# Editing a minibinder against ribosomal protein L7Ae

The target is 50S ribosomal protein L7Ae: MMMDQSKIYEIIEIASQTGKIRKGVNETTKAIERGIAKIVIAAKNVEPKEIIMHLSPLCEEKNVPYIEVDSKEALGRAAGIKVATSSVAIIDFGQAEEKAKDLINFIKSKKE

The starting binder is: GSAEKQAKIREYKGAMARIIERLRGLIDRIEEEGATEELVEKFKKQLRRYDYYRNLLKADDAQ

All structures and binding outcomes here are computed predictions, not measurements.

## Round 1: Leu23Ile and Arg24Met

How does a binder with Leu23Ile and Arg24Met, both in its first helix, fare against the starting design?

It is predicted to fare better, and becomes the parent sequence. Ile23 keeps leucine's contact with target His54. Met24 gives up a salt bridge to target Glu33 but retains the backbone hydrogen bond to Asn26 and still lies against Asn26, Thr29 and Lys30. Removing a positive charge beside target Lys30 may help, though neither edit is tested alone.

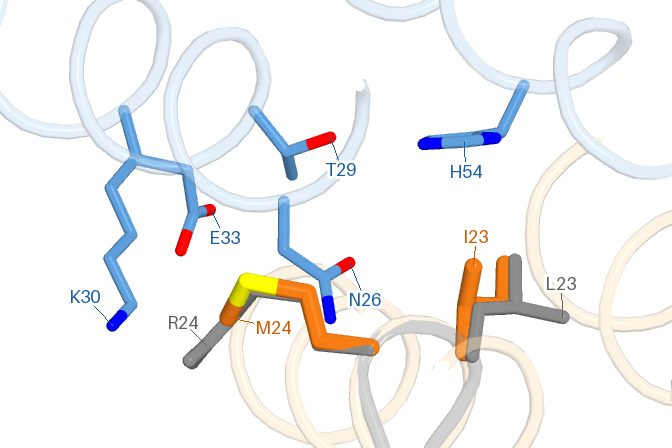
Arg24Met and Leu23Ile, with old side chains in gray, new ones in orange, and target Asn26, Thr29, Lys30, Glu33 and His54 in blue. Each close-up shows one of several predicted models, with close polar atoms joined by dashes; the discussion ignores those that don't recur across predictions.

## Round 2: Phe43Leu

What's the likely effect of Phe43Leu, in the second helix?

A gain in binding is predicted, so the edit is kept. Leucine meets target Glu50 and Ile51, as phenylalanine does. Nearby contacts shift: binder Ile27 trades target Val25 for Ile51, and binder Leu47 replaces Val40 against target Glu50. The smaller side chain may let the helices settle more comfortably.

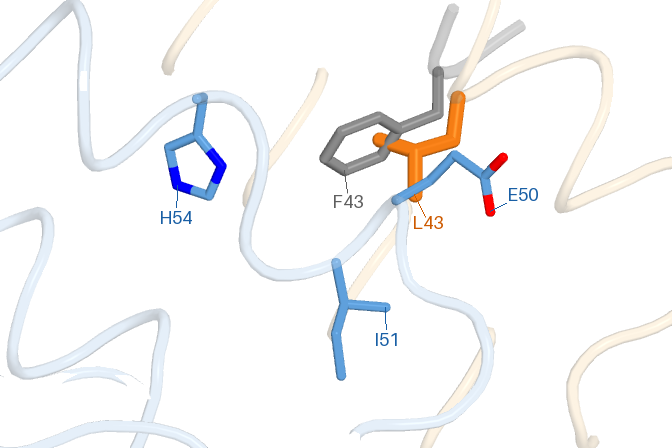
Phe43Leu beside target Glu50, Ile51 and His54.

## Round 3: Asp61Arg

Is the Asp61Arg variant worse at binding than the parent sequence?

No, it is predicted to be equivalent, and the parent sequence stays. Near the end of the second helix, aspartate has no stable target contact, while arginine forms a salt bridge with target Glu61. Such pairs often add little when water competes for both charges.

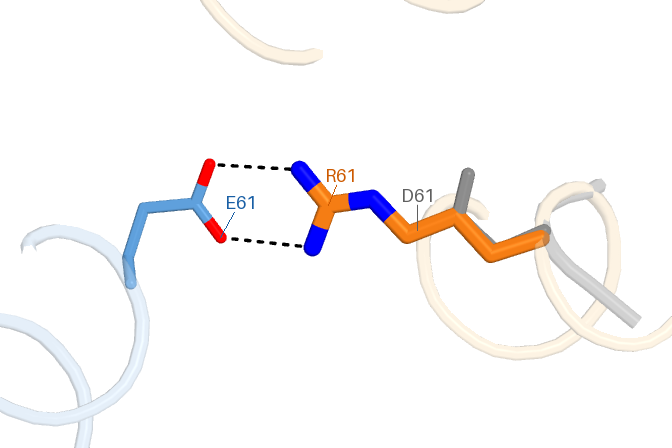
Asp61Arg with target Glu61.

## Round 4: Lys44Arg and Asp61Arg

How does pairing Lys44Arg with Asp61Arg compare with the parent sequence?

It fares about equally in the prediction, and neither edit is kept. In the second helix, Arg44 adds a salt bridge to lysine's existing contact with target Glu50, and Arg61 again pairs with target Glu61. Even together, these bridges bring no clear benefit.

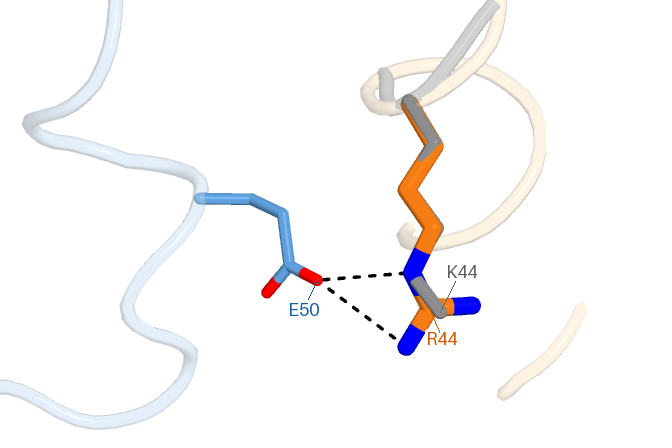
Lys44Arg beside target Glu50.

## Round 5: Lys44Ala

What is Lys44Ala likely to do?

Binding is expected to show no real change, so lysine stays. Alanine is too short to maintain the contact with target Glu50, which suggests that this contact contributes little.

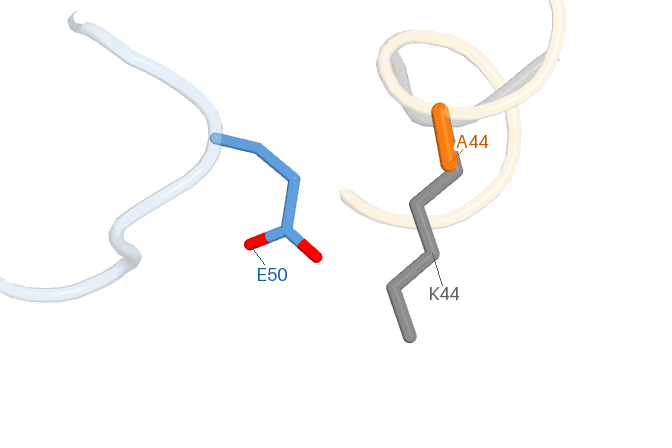
Lys44Ala beside target Glu50.

## Round 6: Lys5Arg

Is the Lys5Arg variant expected to bind less well than the parent sequence?

No, it is modelled as equivalent and is not retained. Position 5 lies early in the first helix, where neither positive side chain makes lasting contact with the target.

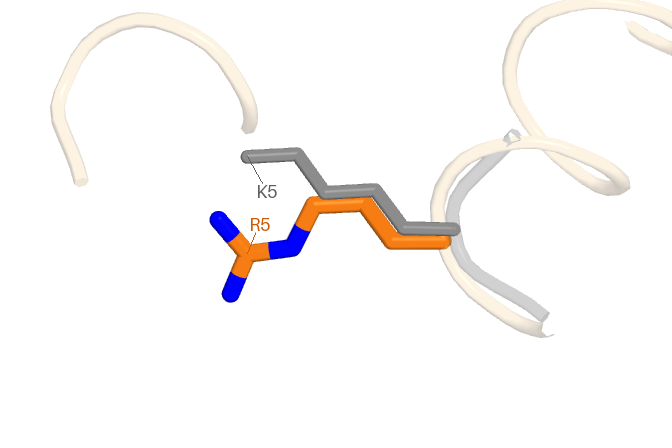
Lys5Arg, with no target residue near enough to draw.

## Round 7: Ala35Trp and Leu47Gln

How does the variant with Ala35Trp and Leu47Gln fare?

It is predicted to fare worse, and both edits are dropped. In the binder's loop, Trp35 touches target Pro48 as alanine does. In the second helix, Leu47 rests against target Glu50, Met53 and His54, whereas Gln47 keeps only Met53. Losing that nonpolar packing plausibly outweighs contacts gained elsewhere, although the bulky tryptophan could also be responsible.

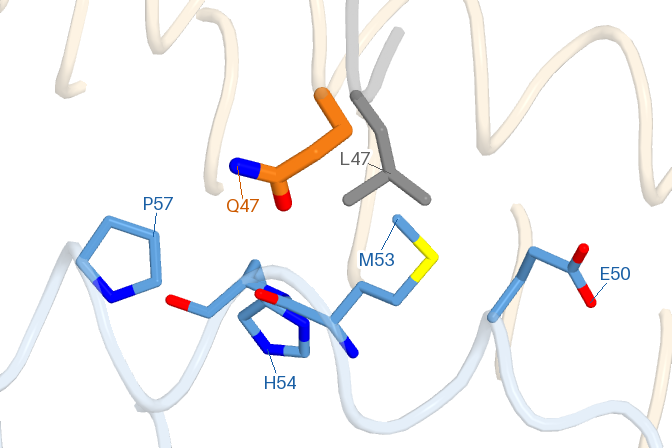
Leu47Gln with target Glu50, Met53, His54 and Pro57.

## Round 8: Asp60Val and Asp61Arg

What's the likely effect of Asp60Val together with Asp61Arg?

Binding is predicted to improve, and both edits join the parent sequence. Arg61 bridges to target Glu61, and binder Ile20 regains a contact with target Leu58. Both also happen with Asp61Arg alone, so the difference points to Asp60Val, by itself or in combination. Contacts don't explain it, as neither Asp60 nor Val60 steadily touches the target. Shedding negative charge near an acidic surface is one possibility.

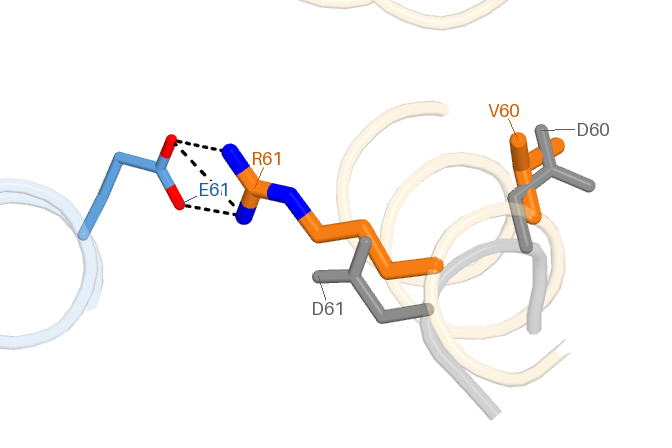
Asp61Arg and Asp60Val with target Glu61.

## Round 9: Glu21Val and Tyr50Arg

Is a binder with Glu21Val and Tyr50Arg worse than the parent sequence?

No, its computed binding is similar, and the edits are set aside. Val21 removes a negative charge from the first helix near target Glu33. In the second helix, Arg50 exchanges tyrosine's contact with target Pro57 for a salt bridge to Glu61. Binder Arg54 also reaches that glutamate while Arg61 loses it, so gains and losses may cancel.

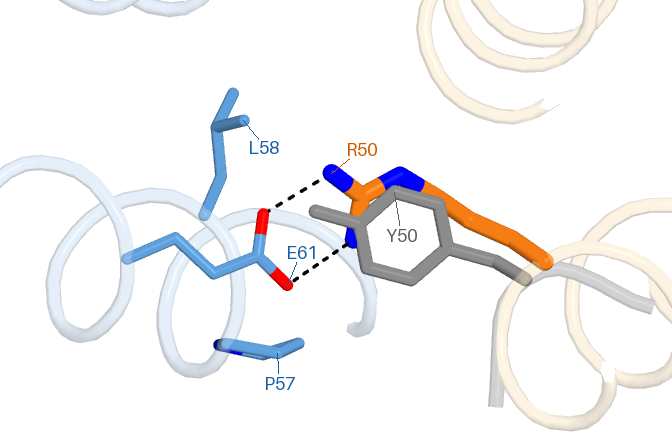
Tyr50Arg with target Pro57, Leu58 and Glu61.

## Round 10: Lys13Arg and Ile20Leu

How do the first-helix edits Lys13Arg and Ile20Leu fare together?

They are predicted to roughly match the parent sequence, which stands. Leu20 preserves isoleucine's contacts with target Glu33, His54 and Leu58, as suits a similar nonpolar side chain. Lys13 only grazes target Glu61, and Arg13 sits near the target's positive Lys62 without an evident net cost.

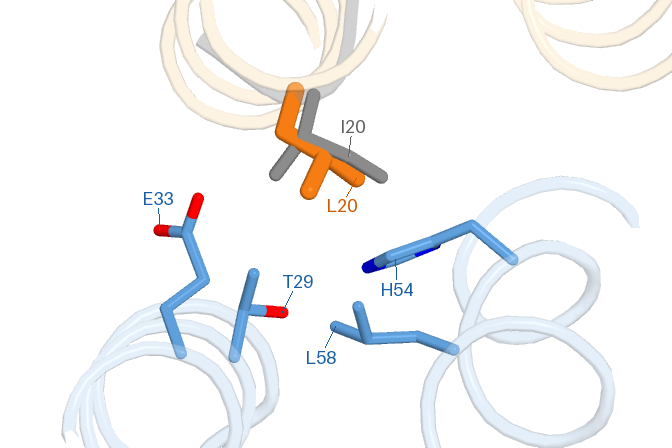
Ile20Leu among target Thr29, Glu33, His54 and Leu58.

## Round 11: Ala3Glu and Ala59Glu

What should be expected from Ala3Glu and Ala59Glu?

No real change in binding is predicted, and the alanines remain. These positions lie near opposite ends of the binder chain and do not engage the target before or after, so added negative charge appears tolerable there.

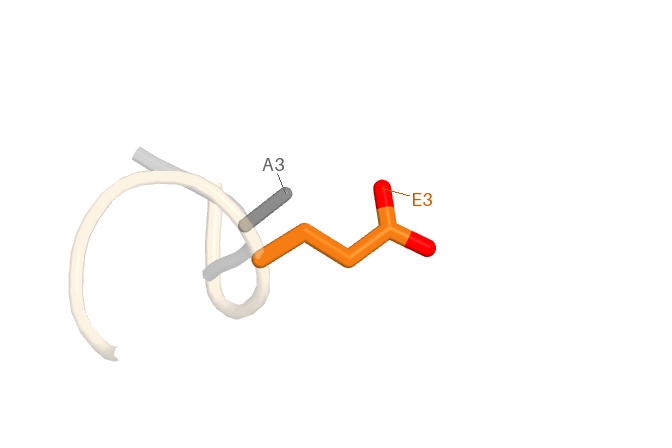
Ala3Glu, with no target residue close enough to show.

## Round 12: Ile20Thr and Ile27Ser

Is the variant with Ile20Thr and Ile27Ser worse at binding?

Yes, it is predicted to be worse, so both first-helix isoleucines stay. Thr20 hydrogen-bonds to target Glu33 but loses His54 and Leu58. Where Ile27 sits against target Asn26 and Ile51, Ser27 merely brushes them and Val25. Small polar side chains seem to cover this surface poorly, though the two effects cannot be separated.

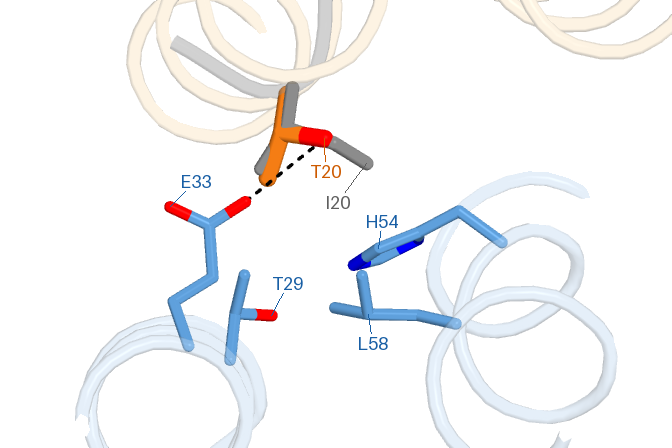
Ile20Thr among target Thr29, Glu33, His54 and Leu58.

## Round 13: Lys13Asn and Lys44Arg

How does Lys13Asn with Lys44Arg compare with the parent sequence?

The prediction puts them about level, and neither edit is adopted. Asn13 loses lysine's faint contact with target Glu61, while Arg44 again bridges to target Glu50. Neither interaction appears decisive.

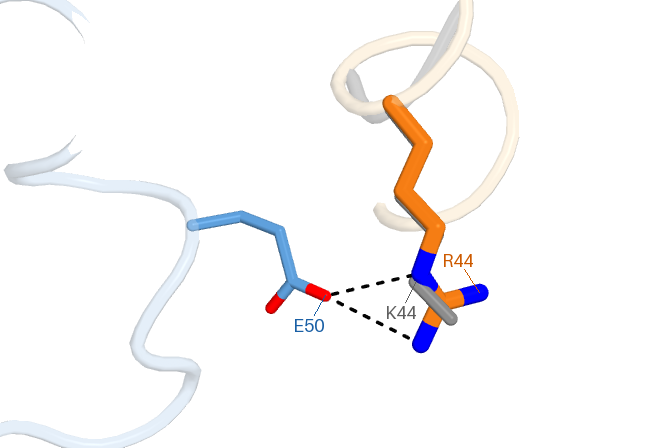
Lys44Arg next to target Glu50.

## Round 14: Ile23Trp

What's the likely effect of Ile23Trp?

A large loss in binding is expected, and isoleucine is retained. Tryptophan keeps the contact with target His54, adds a hydrogen bond to it and reaches Ile51, so the contacts alone don't explain the loss. Its large ring may crowd a space that accommodates leucine or isoleucine.

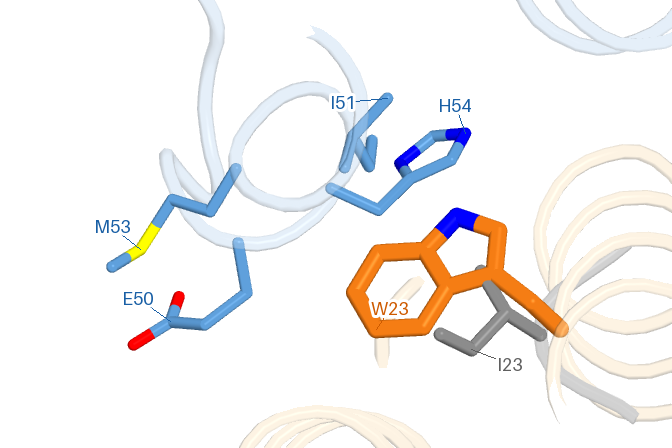
Ile23Trp with target Glu50, Ile51, Met53 and His54.

## Round 15: Lys44Arg

Is Lys44Arg on its own worse than the parent sequence?

No, it is computed to be equivalent, and lysine remains. Arginine keeps the contact with target Glu50 and adds the salt bridge. With alanine also neutral, position 44 seems to have little influence.

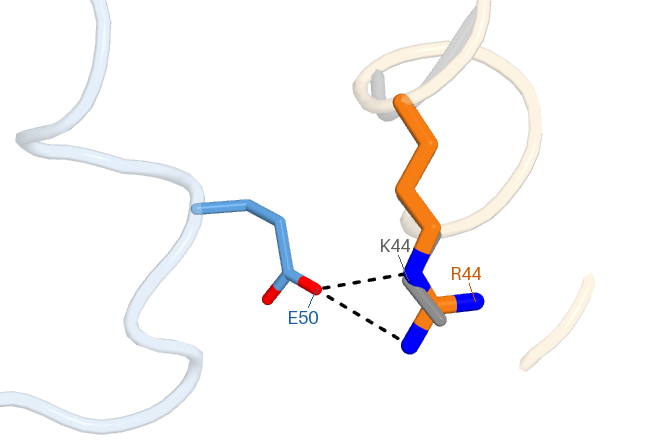
Lys44Arg with target Glu50.

## Round 16: Lys13Asn and Ile27Gln

How does a binder carrying Lys13Asn and Ile27Gln fare?

It fares worse in the prediction and is discarded. Asn13 again loses touch with target Glu61. Gln27 keeps target Asn26 and Ile51, adds Val25 and hydrogen-bonds to the Ile51 backbone. However, binder Ile20 loses target His54, and binder Leu43 loses target Ile51. Since Lys13Asn is tolerated in round 13, the likelier cause is polar glutamine disturbing the neighboring packing.

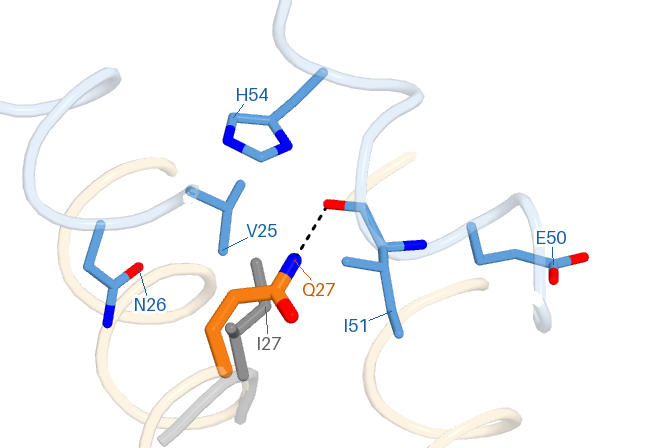
Ile27Gln with target Val25, Asn26, Glu50, Ile51 and His54.

## Which design ranks highest?

The round 8 design does. It carries Leu23Ile, Arg24Met, Phe43Leu, Asp60Val and Asp61Arg, has a confidently modelled interface, and is predicted to bind far better than the start.

Its sequence is: GSAEKQAKIREYKGAMARIIERIMGLIDRIEEEGATEELVEKLKKQLRRYDYYRNLLKAVRAQ

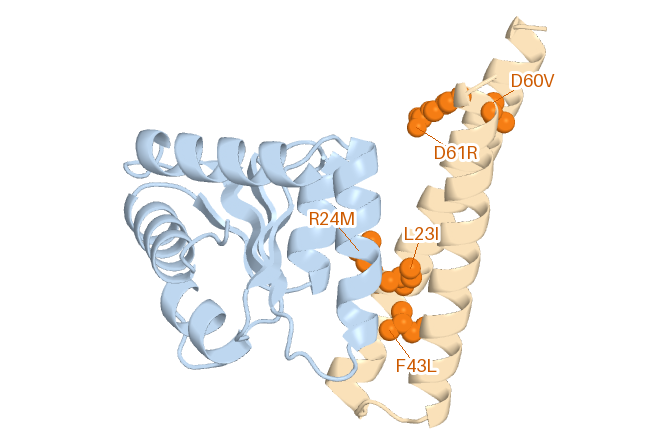
The final complex, with the target in pale blue, the binder in pale orange and side chains that differ from the start as orange spheres.

## What does this target want from a binder?

The predictions favor medium-sized nonpolar side chains at binder positions 20, 23, 27, 43 and 47, covering the target around Ile51, Met53, His54 and Leu58. That means isoleucine or leucine at 20, isoleucine at 23 and 27, and leucine at 43 and 47. Methionine at 24, beside target Lys30, is favored together with Ile23, as is Val60 with Arg61 in place of the aspartates near target Glu61.

Around this core, binder Asp28 hydrogen-bonds to target Asn26 and binder Arg54 pairs with target Glu60, though neither is tested by an edit. The substitutions tried at binder positions 3, 5, 13, 44 and 59 appear to matter little.

The predictions argue most strongly against tryptophan at 23 and, on the evidence of paired edits, against polar side chains at 20, 27 and 47. An extra salt bridge or hydrogen bond does not by itself improve predicted binding, and seems a poor trade for nonpolar fit.